# Nanobody recognition of a Segatella pyrophosphokinase

The target, 2-amino-4-hydroxy-6-hydroxymethyldihydropteridine pyrophosphokinase from Segatella, is represented by this sequence: MSNSVKIILSIGSNVNQMENVLYAKSLLKCLLDNIHFTEMIWTEPIGIVSDKYVNCMAEAMTAMHLDKLQFELKKIEQLCGRQPEDKERGTVHMDIDILKYGDKRLHLKDWERPYVKQLMVLL

The starting nanobody is: QVQLQESGGGLVQPGGSLRLSCAASGSISTPLAMGWYRQAPGKQRELVAAISITGVSLYADSVKGRFTISRDNAKNTVYLQMNSLKPEDTAVYYCTARYRGPPRLYWGQGTQVTVSS

The predicted pose of the binder on its target:
Amino acid sequence: MSNSVKIILSIGSNVNQMENVLYAKSLLKCLLDNIHFTEMIWTEPIGIVSDKYVNCMAEAMTAMHLDKLQFELKKIEQLCGRQPEDKERGTVHMDIDILKYGDKRLHLKDWERPYVKQLMVLL
Amino acid sequence: QVQLQESGGGLVQPGGSLRLSCAASGSISTPLAMGWYRQAPGKQRELVAAISITGVSLYADSVKGRFTISRDNAKNTVYLQMNSLKPEDTAVYYCTARYRGPPRLYWGQGTQVTVSS
């Protein structure tokens, strides 16, 4: 029997937003099974001065341990063009955060963000 | 006018190996990411592997441990070493490249890989 767990992901980009999110979705489909995405929405940046974001969320199943999953998601961020200098520029080519891994909640402050509340009910 | 030229496809028996190559031309910049998709008859096109400009790679679960993606940035070329081939690997394999700026995928014409006894 597979030891799959249910996960919830937050996905966002503030540069080439639609194209980067679409590319990340294609890579996530390769990485994860039974993945379901919410609609993509435009949101205002929080905590930085930047262009608007495109955000969506995803629900999926994985047999990966949490640290392996985090490692694989970091590869997707790099494939979308993440660079060391992006932080100074306020540029987010791709951020993928695990909000829930099985029964474990992560990034607890993000759960209070309006777009997370908006998209979570659509999962 | 970015062009992608695949080579290395062919017919091989189960358990065999093939090495695919794809050279990107028509742009002065190095592709941000390169990769391989495949499409089997009657199925949707799927990602096989992708590799970033710095060599970070991602694989579909169905090919992990059997396929290795690599790239030569000086030649703008991506490779796919395919080992332990199975009949279910039979597909047209498409090379892709993604550049900085408006990032869209550019596609090659495809090369047929057939795994059959």

The site combines target helices, bearing E19, N20, Y23, L27, C30, K75, I76, Q78 and L79, with loop residues such as N16 and G81. Numbering is sequential along each chain and follows no antibody scheme. All structures are modeled, so every effect on binding is a prediction and not a measurement.

Each candidate is built on the running best, initially the starting nanobody, and its replacements carry forward only if it improves on that design.

## 1. A50S, V56F and Y59F

These three CDR2 replacements are computed to be strongly unfavorable. Beforehand, binder A50 rests against target L79, V56 meets target K75 and Q78, and Y59 grazes target C30. The candidate has no reliable placement on the target. Added polarity at 50 or bulk at 56 could be responsible, but the effects cannot be separated.

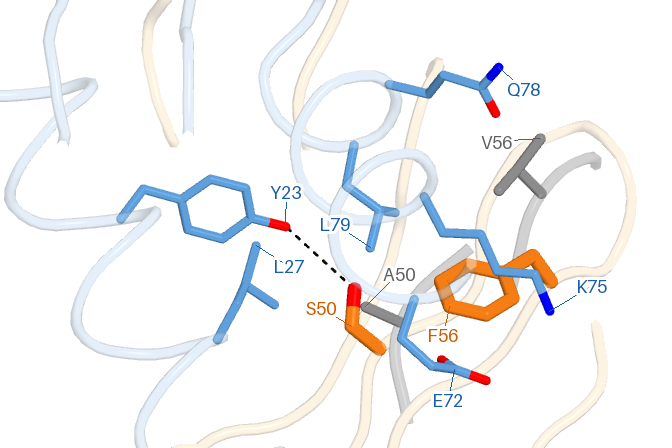
V56F and A50S near target K75, Q78 and L79, with old side chains gray, new ones orange and target residues blue. Here and below, any dashes link polar atoms that lie close in one sampled model; the text goes by what most predictions agree on, which may be fewer bonds.

## 2. S57A and R98M

With S57A in CDR2 and R98M in CDR3, computed binding goes down sharply. Binder S57 originally hydrogen-bonds to target K75 through its backbone, while R98 bonds to target N20 and lies against Y23. Alanine retains the backbone groups, whereas methionine lacks arginine's polar tip. Without a dependable model of the complex, neither can be singled out.

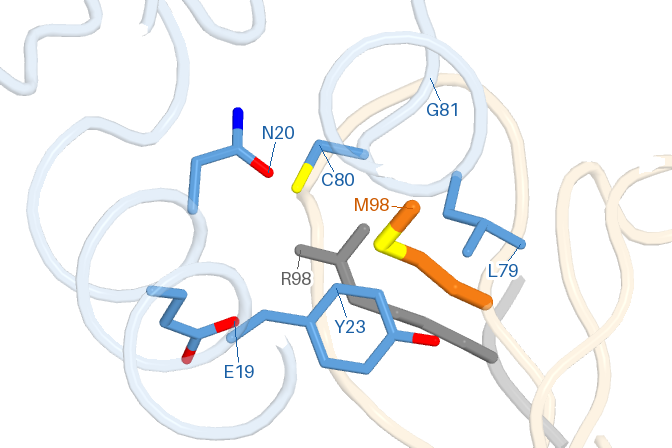
R98M beside target E19, N20 and Y23.

## 3. L58Y

L58Y alone makes predicted binding much weaker, and no convincing complex forms. The CDR2 leucine sits among target L27, I76 and L79, an aliphatic patch well matched to its branched, nonpolar shape. A rigid ring ending in a hydroxyl probably fits this patch poorly.

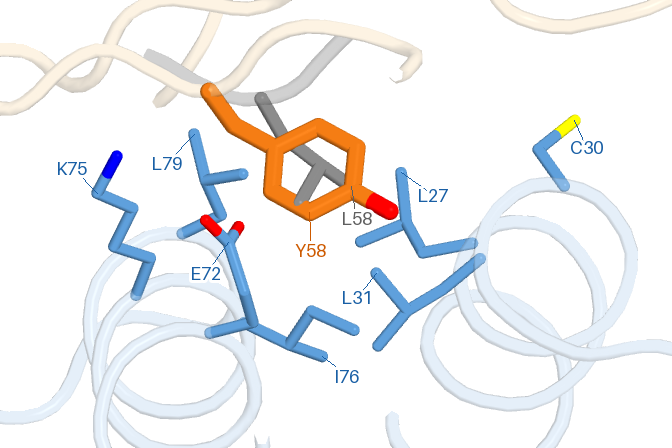
L58Y among target L27, I76 and L79.

## 4. S52K, S57D and P102T

This candidate is expected to be a far weaker binder. In the running best, S52 touches target L79, S57 bonds to target K75, and P102 brushes target N16. Lysine could bring an awkward charge near the nonpolar leucine, but the binding arrangement is too uncertain to test that inference.

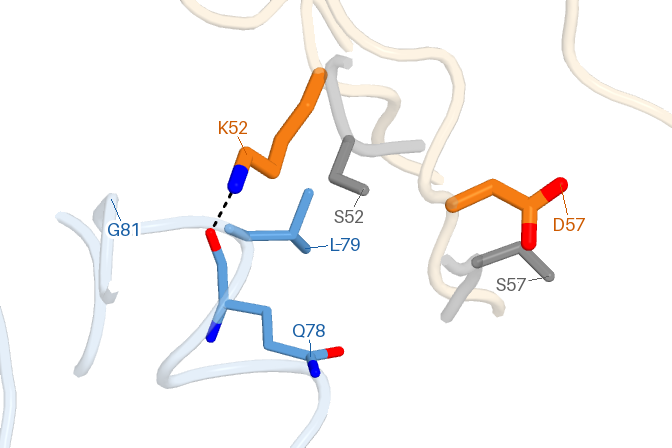
S52K and S57D near target Q78, L79 and G81.

## 5. S57D, R98V and P103R

Predicted binding is weaker with this trio. Binder D57 preserves the backbone bond to target K75, so that bond does not require serine. V98 still meets target Y23 but cannot hydrogen-bond to N20, and R103 only skims target N16, where proline lay against both N16 and E19.

Binder A33 and Y37 gain contacts with target L79 and Y23, respectively, while binder S52 loses its contact with L79. These shifts apparently fail to offset the CDR3 losses.

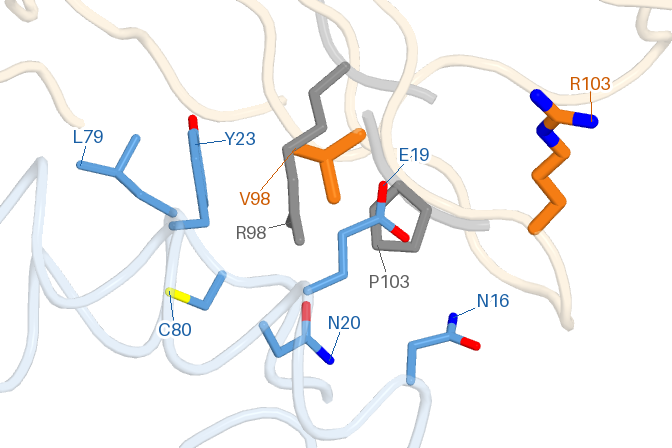
R98V and P103R near target N16, E19, N20 and Y23.

## 6. L58F and P103E

Computed binding goes down steeply for this pair, and the nanobody's position becomes uncertain. Phenylalanine replaces the leucine nestled among target L27, I76 and L79, echoing candidate 3 without the hydroxyl. Glutamate replaces the proline beside target N16 and E19, where like charges could repel. Either may contribute.

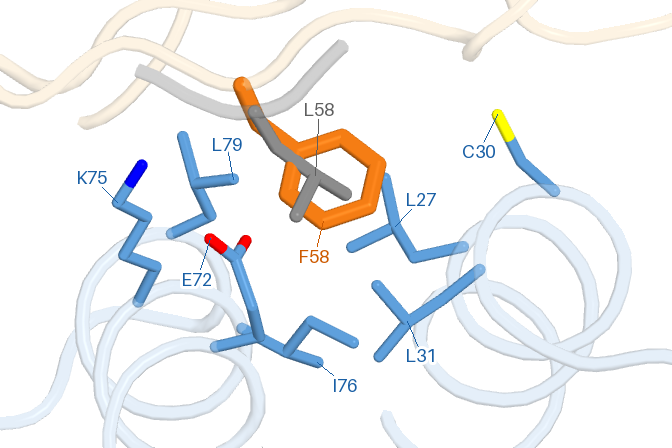
L58F facing target L27, I76 and L79.

## 7. R98V and P103R

These two CDR3 replacements are computed to be unfavorable. V98 again keeps target Y23 and gives up N20, while R103 makes no lasting contact. The surrounding shifts of candidate 5 recur, and binder R100 adds a salt bridge to target E85. The pair thus carries a penalty even without S57D, despite the new ionic contact.

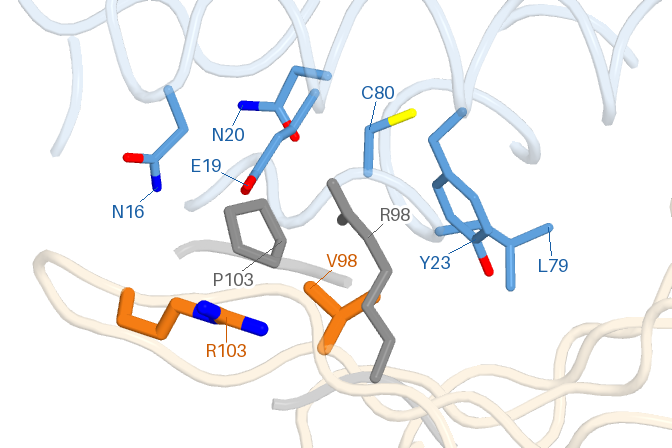
R98V and P103R alongside target N16, E19, N20 and Y23.

## 8. P103S

P103S leaves predicted binding about the same, so proline stays. Its ring lies against target N16 and E19, whereas serine makes a backbone hydrogen bond to N16. At this polar edge of the site, the two kinds of contact appear roughly interchangeable.

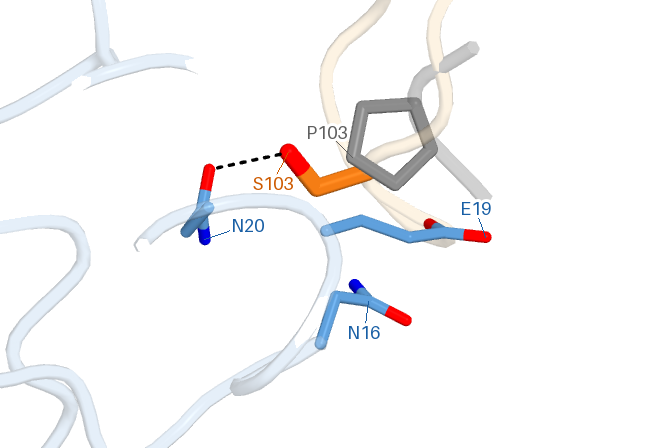
P103S next to target N16, E19 and N20.

## 9. S52Y

With S52Y, the nanobody is expected to be a much weaker binder. The original serine touches target L79 near the end of a helix, and the candidate yields no trustworthy complex. Tyrosine's long phenolic side chain may be hard to accommodate there, although no modeled contact confirms this.

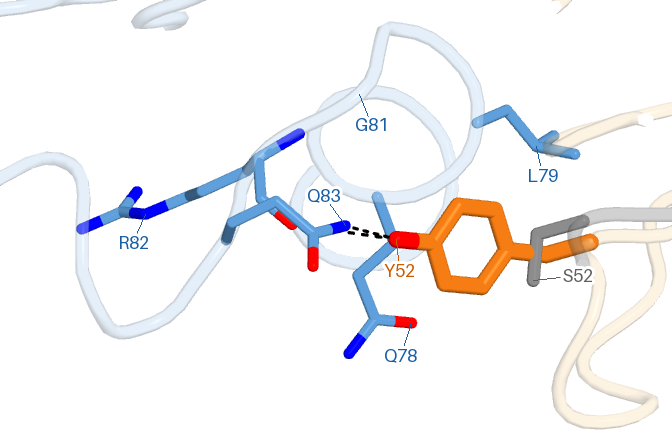
S52Y near target Q78, L79 and G81.

## 10. L32W and L58W

Installing two tryptophans is computed to be highly unfavorable, with no well-defined complex. Binder L32, in CDR1, normally covers target G81, while L58 occupies the aliphatic patch. All three aromatic replacements at 58 now accompany large losses, suggesting a shape mismatch, though only tyrosine is tested alone.

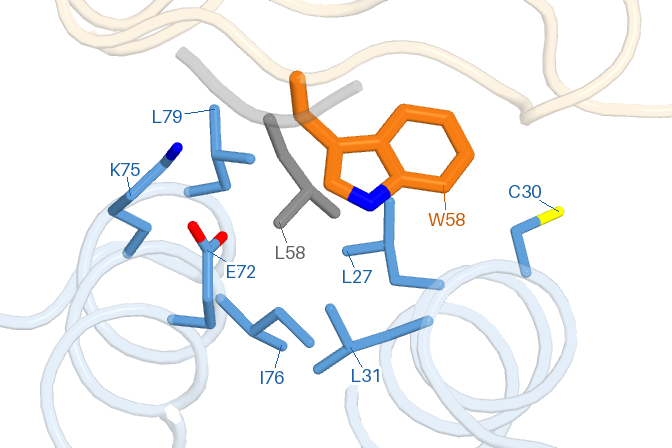
L58W at the patch formed by target L27, I76 and L79.

## 11. S52I, R98Y and P103H

Predicted binding is far weaker for this combination. It disturbs three contact points at once: binder 52 at target L79, 98 at target N20 and Y23, and 103 at target N16 and E19. No credible arrangement emerges to show which matters most.

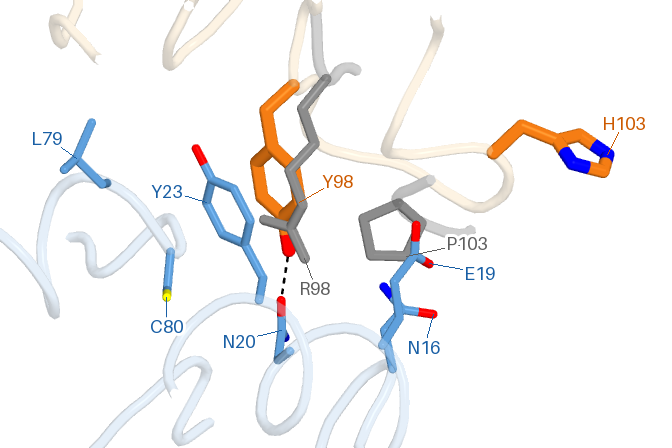
R98Y and P103H near target N16, E19, N20 and Y23.

## 12. R98H

Computed binding is essentially unchanged by R98H, and arginine is retained. Histidine keeps the contact with target Y23 but not the bond to N20, and binder P103 slips away from target N16 and E19. In return, binder L58 reaches target C30, and binder R100 bonds through its backbone to target N16, though it also nears the like-charged target R89. The N20 bond seems dispensable when other contacts compensate.

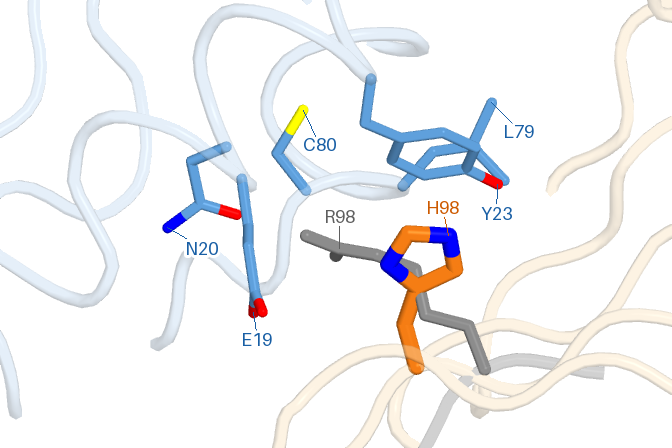
R98H beside target N20 and Y23.

## 13. A50E

A50E is expected to give a weaker binder. Where alanine touches only target L79, glutamate also reaches L27 and Y23, hydrogen-bonding to the latter, and binder R104 gains target E19. However, binder L32, R98 and P103 lose their links to target G81, N20 and N16, respectively. Placing a carboxylate between leucines probably costs more in lost hydration and displaced neighbors than its contacts repay.

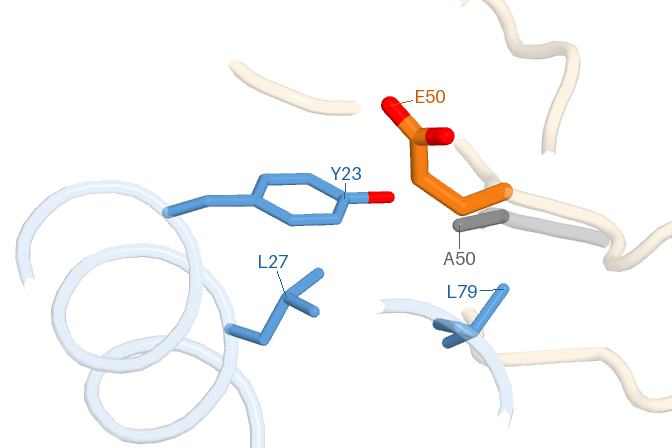
A50E among target Y23, L27 and L79.

## 14. S57V and L105R

Computed binding goes down with these replacements. Binder V57 keeps the backbone bond to target K75, and R105 in CDR3 lies against target Y23, which leucine only grazed. Binder R104 gains a hydrogen bond to target N16, but L32 leaves target G81 and P103 leaves target N16 and E19. Those losses may outweigh the gains, though neither replacement is isolated.

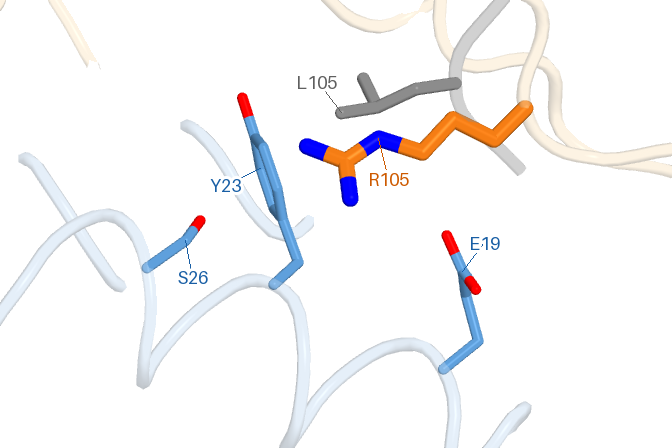
L105R near target E19, Y23 and S26.

## 15. R98Q, G101S and R104K

This set of CDR3 replacements is computed to be unfavorable. Binder Q98 retains the bond to target N20 and adds one to the backbone of C80, but leaves Y23. S101 loses glycine's backbone bond to target N16, K104 stays marginal, and P103 parts from target E19. Binder A33, Y37 and L47 gain contacts along the helices, which apparently cannot make up for the altered loop.

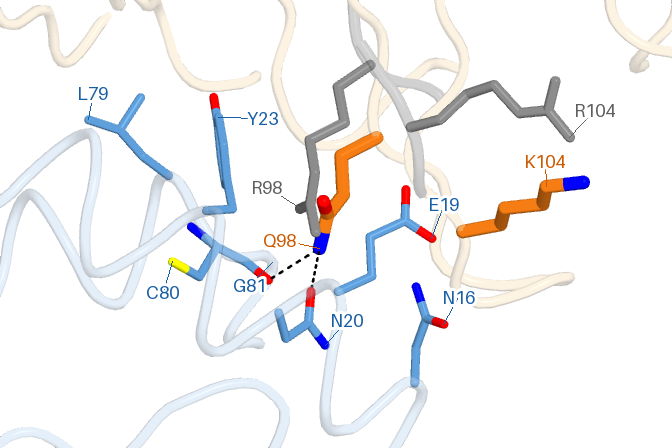
R98Q and R104K near target N16, N20, Y23 and C80.

## 16. L32I, R98S and R104K

Predicted binding is much weaker here, and the complex cannot be placed reliably. Isoleucine changes the branching of the side chain over target G81, while lysine replaces an arginine that hardly reaches target E19. Serine is probably too short to preserve R98's contact with target Y23, but its share of the loss is unknown.

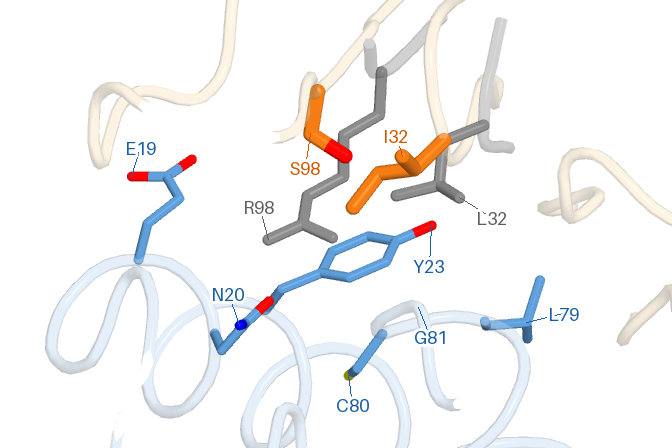
R98S and L32I near target N20, Y23 and G81.

## 17. L105M

With L105M alone, computed binding goes up, and this candidate becomes the running best. Methionine settles against target Y23, which leucine scarcely reached. Binder L58 also gains target C30, while P103 loses target E19. A flexible, sulfur-containing chain plausibly suits the aromatic ring. Arginine reaches the same ring in candidate 14, so contact alone does not guarantee a benefit.

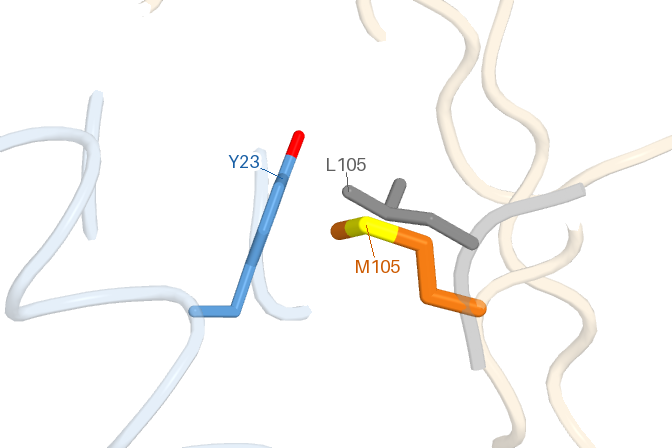
L105M beside target Y23.

## 18. S52H and G101D

Added to M105, this pair is computed to be favorable and carries forward. Binder H52 keeps serine's contact with target L79, extends to Q78 and hydrogen-bonds to the Q78 backbone. Position 101 has no steady contact in the running best and gains none as aspartate. Binder Y37 loses a hydrogen bond to target S26, and L58 loses target L79.

Histidine's compact, polar ring may suit this helix end better than lysine, isoleucine or tyrosine. Those were tried without M105, however, and a contribution from D101 cannot be excluded.

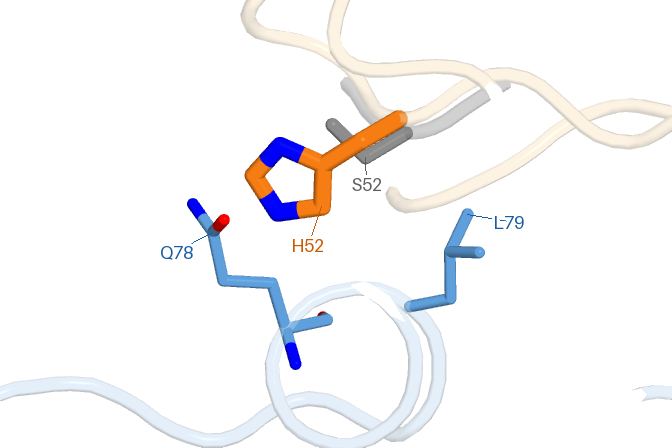
S52H beside target Q78 and L79.

## 19. L32H, V56I and Y59K

This candidate is expected to be a stronger binder and becomes the running best. Each new residue keeps its predecessor's partner: binder H32 covers target G81, I56 meets target K75, and K59 grazes target C30. Binder R98 gains a salt bridge to target E19, while H52 loses its hydrogen bond to target Q78. The salt bridge may help, but the local contacts do not explain which replacement brings the gain.

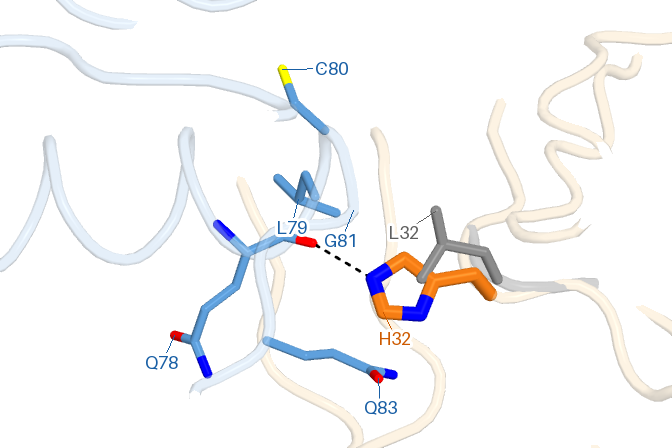
L32H near target L79, G81 and Q83.

## The final design

Candidate 19 is the best overall, with a confidently modeled interface and far stronger predicted binding than the starting nanobody. It combines L32H, S52H, V56I, Y59K, G101D and L105M.

Its sequence is: QVQLQESGGGLVQPGGSLRLSCAASGSISTPHAMGWYRQAPGKQRELVAAIHITGISLKADSVKGRFTISRDNAKNTVYLQMNSLKPEDTAVYYCTARYRDPPRMYWGQGTQVTVSS

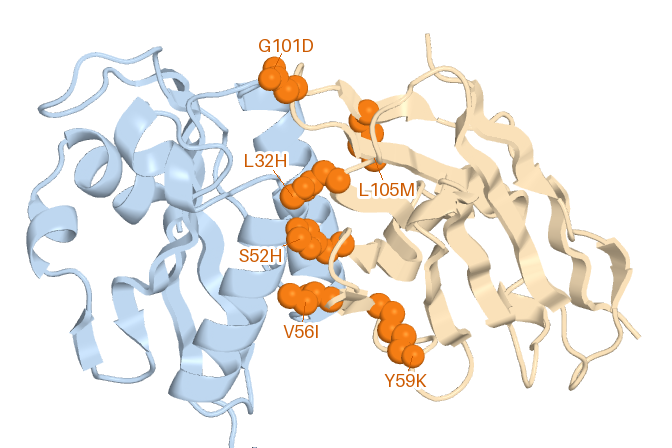
The final complex, with the target pale blue, the binder pale orange and side chains that differ from the start as orange spheres.

## What this target wants from a binder

The predictions favor modest aliphatic side chains against the target helices: binder L47 at S26, L27 and C30, A50 at L79, L58 at C30 and I76, and I56 at K75. Binder 57 bonds to target K75 through its backbone. Histidines at 52 and 32 suit the stretch from target Q78 to G81, although both arrive with other replacements.

In CDR3, methionine at 105 against target Y23 is the only predicted gain traced to a single replacement. Binder R98 links target E19, N20 and Y23, with histidine a tolerated alternative in the starting design. Proline or serine at 103 suits target N16, and binder R100 engages target G81, Q83 and D86 in the final model.

The predictions disfavor aromatic rings at 58, glutamate at 50 and tyrosine at 52. Every candidate with valine, methionine, tyrosine, glutamine or serine at 98 also fares worse, though always with other changes present. Above all, they favor fuller contact with the target that leaves most of the neighboring interface in place.